The target is a YCII-related domain-containing protein from Didymodactylos carnosus.

Target sequence: MLSSLRRLVNTKYLTPVRLSSLSQTPQKSENDVKLYILEYHYVKDATEKRQPYREEHLKLASKLAKANKIILAGATEQPPTGGVLIWRNTSVEEITEFVRKDPYVQNGVVTKWTIKPFLAVVGAKEFSNDLLKV

Starting binder sequence: MEEFRKRVERFMKNQDGSYYGSSGEKEAKTAEDYAEILPDIIEFNFPDTTEEEKDVIFEVFEEKLQ

Predicted structure:
Amino acid sequence: MLSSLRRLVNTKYLTPVRLSSLSQTPQKSENDVKLYILEYHYVKDATEKRQPYREEHLKLASKLAKANKIILAGATEQPPTGGVLIWRNTSVEEITEFVRKDPYVQNGVVTKWTIKPFLAVVGAKEFSNDLLKV
Amino acid sequence: MEEFRKRVERFMKNQDGSYYGSSGEKEAKTAEDYAEILPDIIEFNFPDTTEEEKDVIFEVFEEKLQ
């Protein structure tokens, strides 16, 4: 039996005029983009809430670091309020796939996430050859 | 199924009243609020779920409205 909430969703938010995820998003392709920043905002008390998922999360990120797609990933602040994952050799689509598979996202430790091109113009010596927009 | 229900309960508890919808992060208080956000939650946080699993998702969120 369908719940009252499911019936409300079916009636109001799944009608033919809803185009929120496929055709309403502004599109811009940056073929010369070398870096992306994936930013996470964490729920309150994320240190405790993330613990059941932390091993799998780090395993996913480590796989991408070994594949030369994540340069650096870490939490912001102590105790953590968010995370930053810096990406190369990738696309918005690939980063979105990581987000969808991330147990932090699937289990509600992350409340918001964004993906932004990062147009680096200054970097330390070890970054200048690969990371700067030229 | 019981483990899936526990996962949905953890998701809702961890989000602690803040959810993502088509118009961004939102504090959900009413059935209308939940109805706005649940299609995106299912698409992005519970992909590839069966109709039976979706029924469980809706049941857990509806309990919050009690």
């Amino acid at each position: 039996m369908l719940s009252s909430l499911r019936r409300l969703v079916n009636t109001k938010y799944l009608t033919p005029v809803r185009l929120s995820s496929l055709s309403q998003t502004p599109q811009k392709s940056e073929n010369d983009v070398k870096l992306y920043i994936l930013e996470y905002h964490y729920v309150k008390d994320a240190t405790e809430k993330r613990q059941p998922y932390r091993e799998e999360h780090l395993k996913l990120a480590s796989k991408l670091a070994k594949a030369n797609k994540i340069i650096l990933a870490g939490a912001t602040e102590q105790p953590p309020t968010g995370g930053v994952l810096i990406w190369r050799n990738t696309s918005v689509e690939e980063i979105t796939e990581f987000v969808r598979k991330d147990p932090y996202v699937q289990n509600g430790v992350v409340t918001k996430w964004t993906i932004k091109p990062f147009l680096a113009v200054v970097g330390a010596k070890e970054f200048s050859n690969d990371l700067l927009k030229v | 199924m019981e483990e899936f229900r526990k996962r949905v309960e953890r998701f809702m508890k961890n989000q602690d009243g803040s959810y993502y919808g088509s118009s961004g992060e939102k504090e959900a208080k009413t059935a209308e609020d939940y109805a706005e956000i649940l299609p995106d939650i299912i698409e992005f946080n519970f992909p590839d779920t069966t109709e039976e699993e979706k029924d469980v998702i809706f049941e857990v969120f509806e309990e919050k409205l009690q």

All structures and outcomes here are computed, so each verdict reflects a prediction of the interface and not a laboratory measurement.

## L38R/N45H

The starting binder is our first template, the design to beat, and it has no reliable placement on the target. What happens with L38R/N45H, two mutations in its second helix?

The variant ranks worse, and the template stays. This binder finds no settled position either, so no contacts can explain the difference.

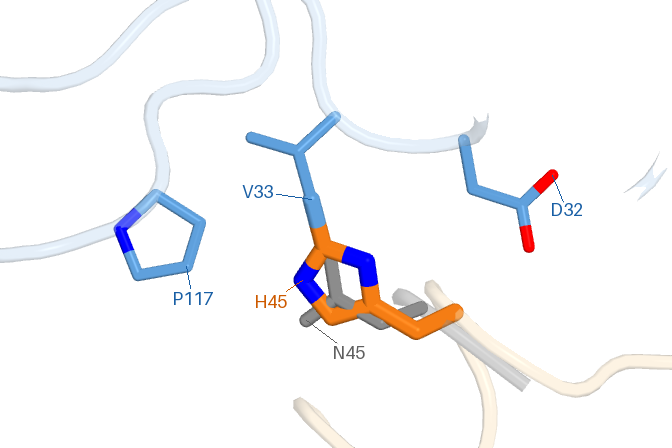
N45H near target D32, V33 and P117, with the old binder overlaid on the new pose; old side chains are gray, new ones orange and target residues blue. Here and below, any dashes link polar atoms that lie close in one sampled model; the text goes by what most predictions agree on, which may be fewer bonds.

## E25Y/P47F

Binder E25 lies in the second strand and P47 in a loop, neither with dependable contacts. What does E25Y/P47F do?

It comes out ahead in the prediction and becomes the template. The binder now has a defined position: Y25 rests against target V43 and K44 and hydrogen-bonds to the V43 backbone, while F47 meets target T96, V99, R100 and W113. Both rings plausibly supply surface to bury, though we cannot divide the credit.

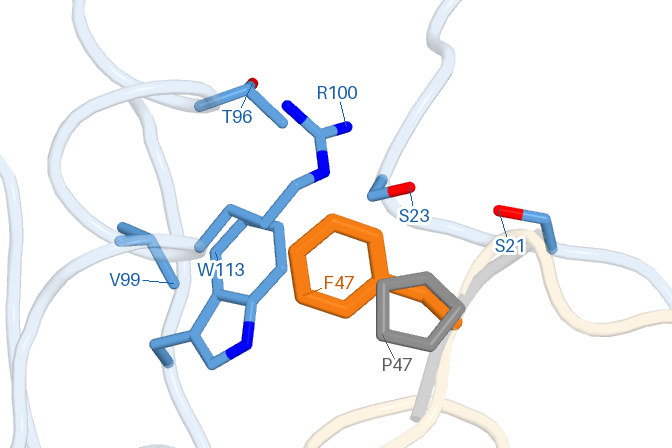
P47F with target T96, V99, R100 and W113, the old binder overlaid on the new pose.

## E43S/N45W

In the binder's second helix, E43 grazes target L22, and N45 hydrogen-bonds to the backbone of target V105 and V110. How does E43S/N45W fare?

The variant ranks far worse, and its placement becomes uncertain. Tryptophan probably cannot reproduce the bonds of a small amide lying against the backbone, but the serine may contribute too.

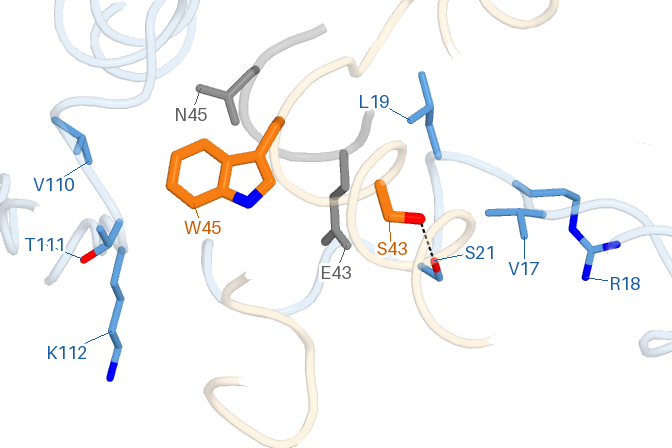
E43S/N45W with target R18, L19, S21, V110 and T111.

## L38K

Binder L38, also in the second helix, lies against L5 and V9 of a helix near the target's N-terminus. What if we make L38K alone?

This is expected to be a much weaker binder, with no trustworthy pose. The likely reason is that lysine brings a charge to a nonpolar patch where shedding water is costly.

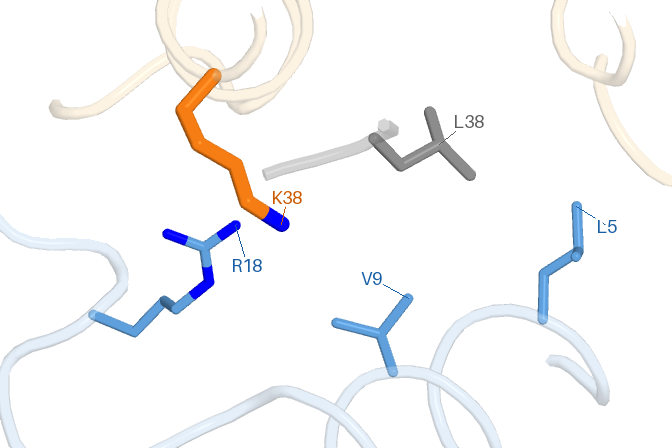
L38K overlaid on the template's pose, with target L5, V9 and R18.

## F11I/L38N

F11, in the binder's first helix, covers target N107 and G108, while L38 contacts target L5 and V9. Where does F11I/L38N land?

It falls far behind in the prediction, and the binder loses its defined position. Isoleucine lacks the flat face that can lie over a glycine, and asparagine is polar where leucine is greasy. Either could be responsible.

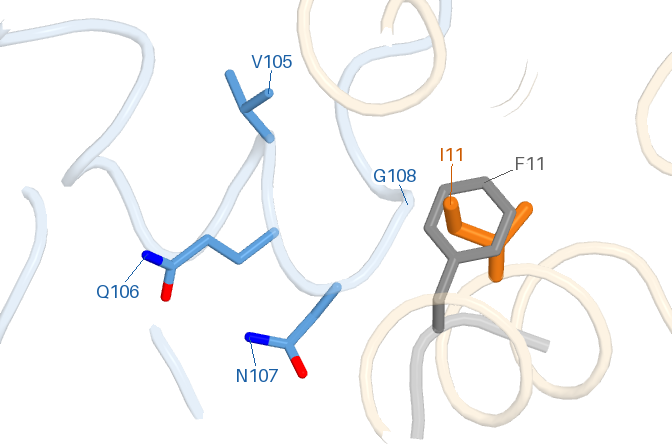
F11I overlaid on the template's pose, with target Q106, N107 and G108.

## F11K/E27D

Take binder F11 again, over target N107 and G108, along with E27, a second-strand residue with no lasting target contact. What comes of F11K/E27D?

The variant ranks much worse and has no reliable pose. Losing the ring is the more natural suspect, since only F11 is steadily at the interface, although aspartate could also unsettle the strand.

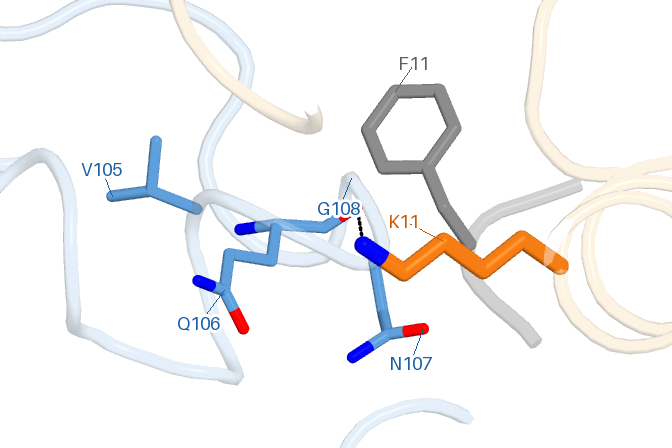
F11K with target V105, Q106, N107 and G108.

## F44I

Binder F44, in the second helix, leans on K112 and W113 of a target strand, and its backbone hydrogen-bonds to W113. How does the hydrophobic swap F44I compare?

The prediction puts it far behind, with the placement no longer clear. Hydrophobicity alone is evidently not enough. Isoleucine branches right beside the backbone, which may suit neither the helix nor its close approach to the target strand.

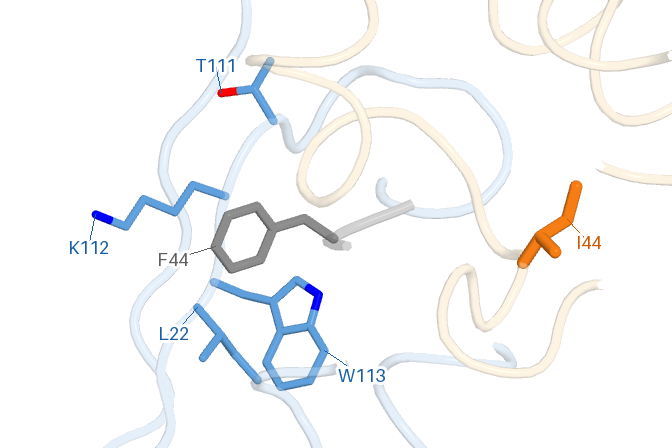
F44I overlaid on the template's pose, with target L22, T111, K112 and W113.

## E43V/D48W

Binder E43 only brushes target L22, while D48, in a loop, forms a salt bridge with target R100. What should we expect from E43V/D48W?

It ranks worse. Neither new side chain keeps a steady hold on the target, though elsewhere binder Q15 gains contact with target T111, and binder Y20 with target H41. The lost charge pair is a plausible cost, but the valine's share is unknown.

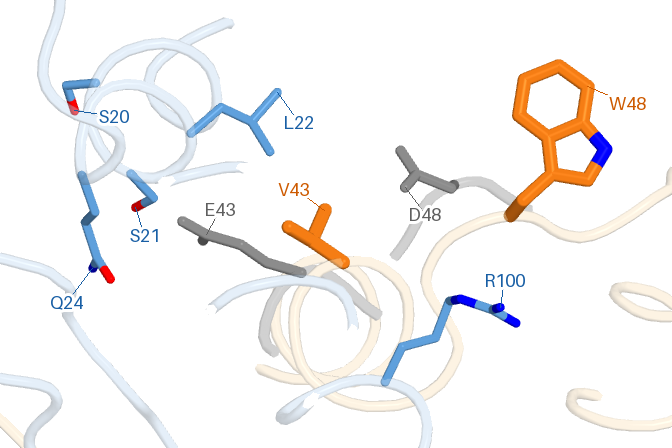
E43V/D48W with target S21, L22, Q24 and R100.

## E43V/E51R

E51, in the binder's third helix, makes a salt bridge with target R6. What if the same mutation beside target L22 comes as E43V/E51R?

Now a far weaker binder is expected, and no dependable pose remains. Because the previous variant keeps a pose with V43, suspicion falls on R51, which would face target R6 with a like charge.

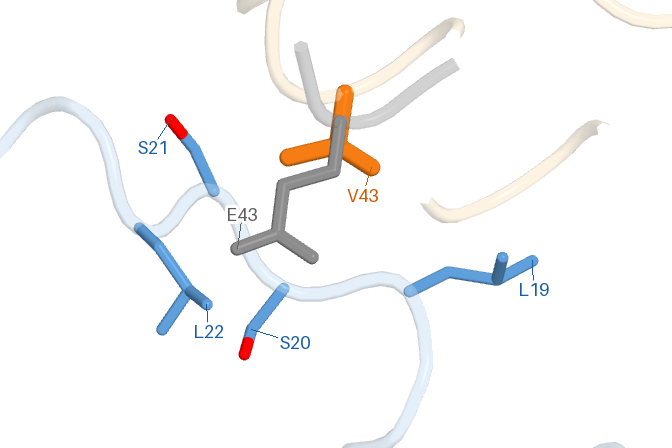
E43V overlaid on the template's pose, with target S20, S21 and L22.

## E43Y

Binder E43 has just that glancing contact with target L22. What does E43Y do on its own?

The variant comes out behind in the prediction, and its placement is uncertain. So slight a contact does not explain this. Perhaps the ring crowds the site, or the glutamate helps in a way the contacts do not show.

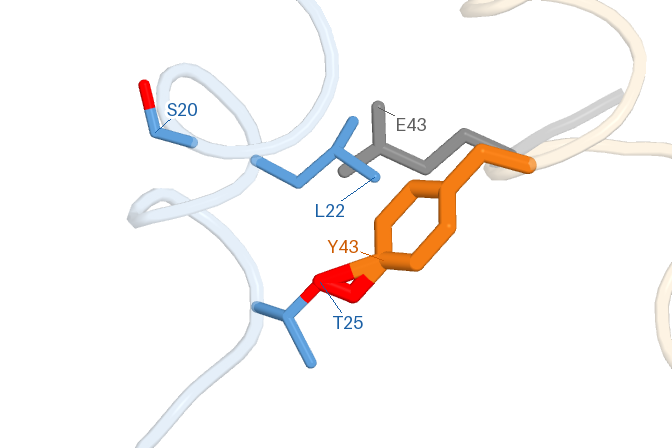
E43Y with target S20, L22 and T25.

## P39K

Binder P39 sits in the second helix against target V9. How does P39K rank?

It ranks about level with the template, which is retained. K39 reaches target Y13, and binder Q15 gains a hydrogen bond to the backbone of target G108. Meanwhile binder A35 loses target V9, and binder F58 and L65 lose target L5. Gains and losses seem to cancel.

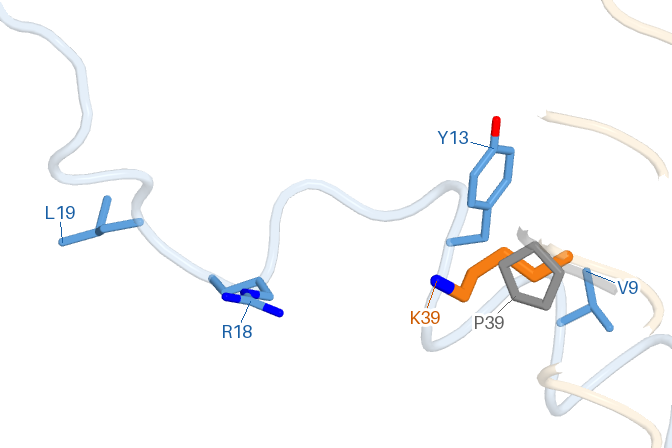
P39K with target V9, Y13, R18 and L19.

## L38P/E51Q

Recall that binder L38 contacts target L5 and V9, and binder E51 pairs with target R6. What follows from L38P/E51Q?

The variant ranks far worse, without a credible pose. Proline offers less nonpolar reach and can distort a helix, while glutamine cannot form a salt bridge. Both may loosen the hold on the same target helix.

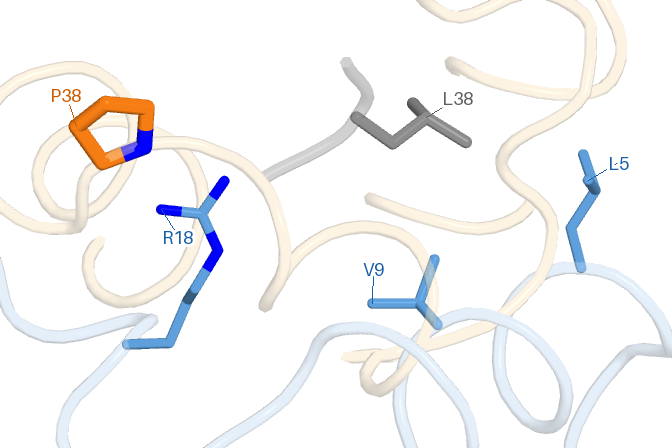
L38P overlaid on the template's pose, with target L5, V9 and R18.

## F11P

Binder F11 lies across target N107 and G108. What does the single mutation F11P do?

It is predicted to bind much more weakly, and the pose is no longer defined. Proline removes the aromatic face and may also bend the first helix. With isoleucine and lysine also appearing in poorer variants, the ring looks like the common thread.

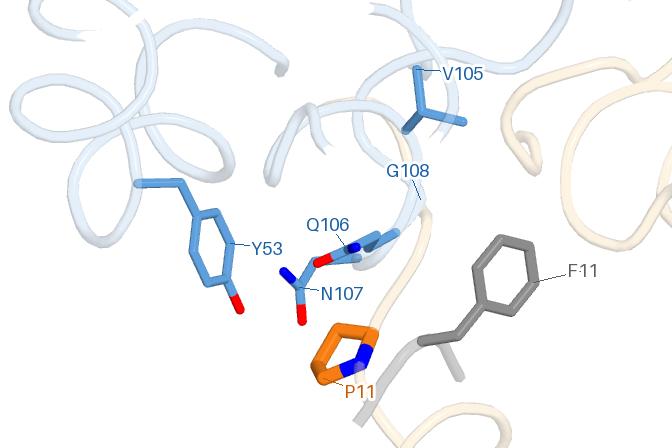
F11P overlaid on the template's pose, with target Y53, Q106, N107 and G108.

## S18L/F58N

Binder S18, in the first strand, skims target V43, K44, K49 and T111. F58, in the third helix, presses against target L5, R6 and V9. How does S18L/F58N do?

It finishes behind in the prediction. L18 makes no lasting contact, N58 only grazes target N10 and L14, and the salt bridge from binder E51 to target R6 disappears. Uncovering the target's nonpolar patch is the likelier cause, though it is not tested alone.

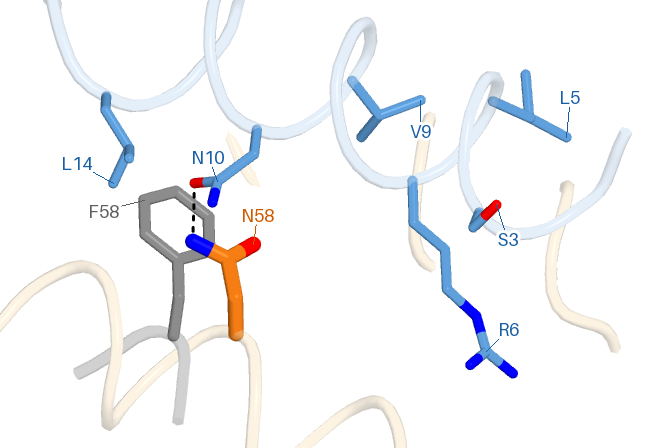
F58N with target L5, R6, V9, N10 and L14.

## E62D

Binder E62, further along the third helix, touches target L5. E62D keeps the charge and removes one carbon, so what happens?

The variant ranks better and becomes the template. D62 nestles against target S3 and L5 and hydrogen-bonds to the backbone of S4 and L5, although binder P39 loses contact with target V9. The shorter acid appears to cap the start of the target helix, where backbone NH groups lack partners.

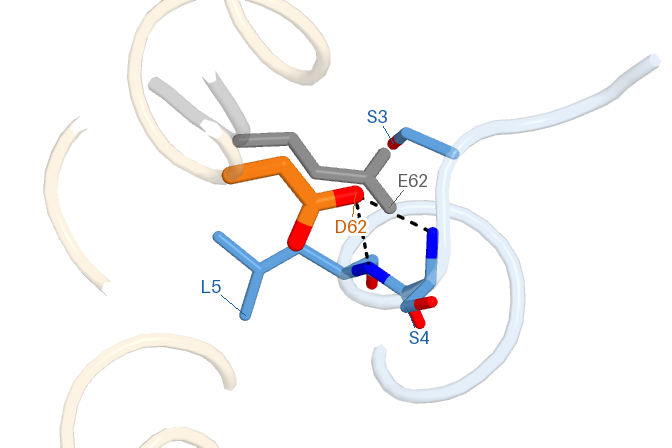
E62D with target S3, S4 and L5.

## M12Q/Q15F

M12, in the binder's first helix, has no steady target contact, and Q15, in the following loop, lightly touches target V43, G108 and T111. What does M12Q/Q15F bring?

A stronger binder is expected, and both mutations enter the template. Q12 still makes no steady contact, but F15 settles on target T111. Binder S18 and Y20 gain backbone-to-backbone hydrogen bonds with target K44 and Y42, respectively, and Y20 replaces Y25 against target V43. The new ring may help seat the first strand for this pairing, though its effect is not isolated.

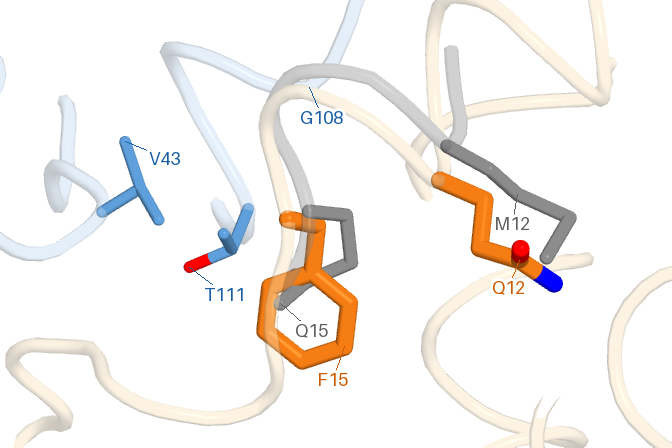
M12Q/Q15F with target V43, G108 and T111.

## Y25F/F44L

Binder Y25 now rests on target K44, while binder F44 contacts target K112 and W113 and bonds through its backbone to W113. Where does Y25F/F44L stand?

It comes out ahead in the prediction, and both mutations are kept. F25 stays on target K44, so the hydroxyl seems dispensable. L44 preserves the old contacts and adds target Q24. Unlike isoleucine, leucine branches away from the backbone, which may explain why it fits.

Elsewhere, binder S22 gains a hydrogen bond to target K112, and binder N45 gains side-on contact with target V105. Binder N14 gains target G108 but loses its bond to Y53, and binder Y20 leaves target K44. Neither mutation can claim the improvement alone.

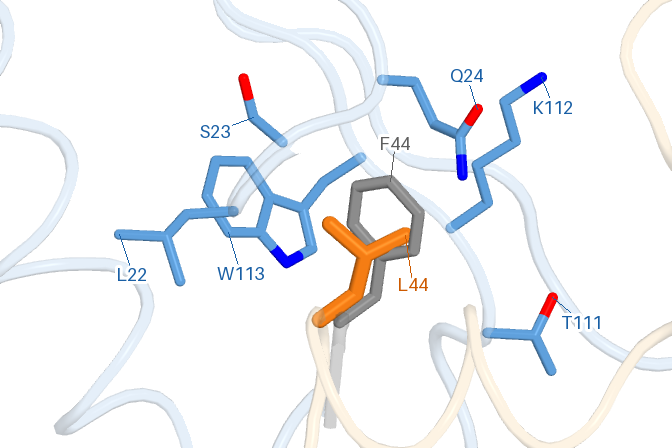
F44L with target Q24, T111, K112 and W113.

## What the target asks of a binder

The best design carries M12Q, Q15F, E25F, F44L, P47F and E62D. It ranks far better than the start, and its interface is predicted with confidence.

Final binder sequence: MEEFRKRVERFQKNFDGSYYGSSGFKEAKTAEDYAEILPDIIELNFFDTTEEEKDVIFEVFDEKLQ

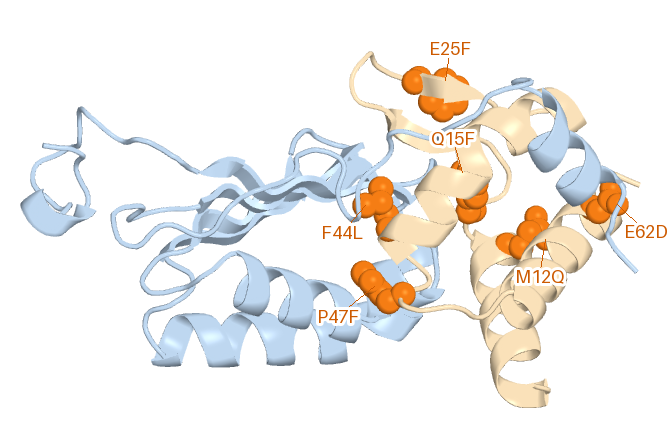
The final complex, with the target pale blue, the binder pale orange and side chains that differ from the start as orange spheres.

Around target L5, R6 and V9, the predictions favor nonpolar side chains at binder 38 and 58, with acids at 51 and 55 to pair with R6. A short aspartate at binder 62 reaches the backbone at the start of that helix.

Near target R100, K112 and W113, they favor leucine or phenylalanine at binder 44, an aromatic ring at 47 and an acid at 48. A small amide at binder 45 bonds to the target backbone. Phenylalanines at binder 11, 15 and 25 cover target N107 and G108, V43 and T111, and K44, while binder S18 and Y20 pair backbones with target K44 and Y42. Several of these preferences rest on paired mutations or on contacts alone, and are less certain.

The clearest things to avoid are lysine at binder 38, proline at 11, isoleucine at 44 and, less severely, tyrosine at 43. The predictions also argue against giving up the acids that face the target's arginines.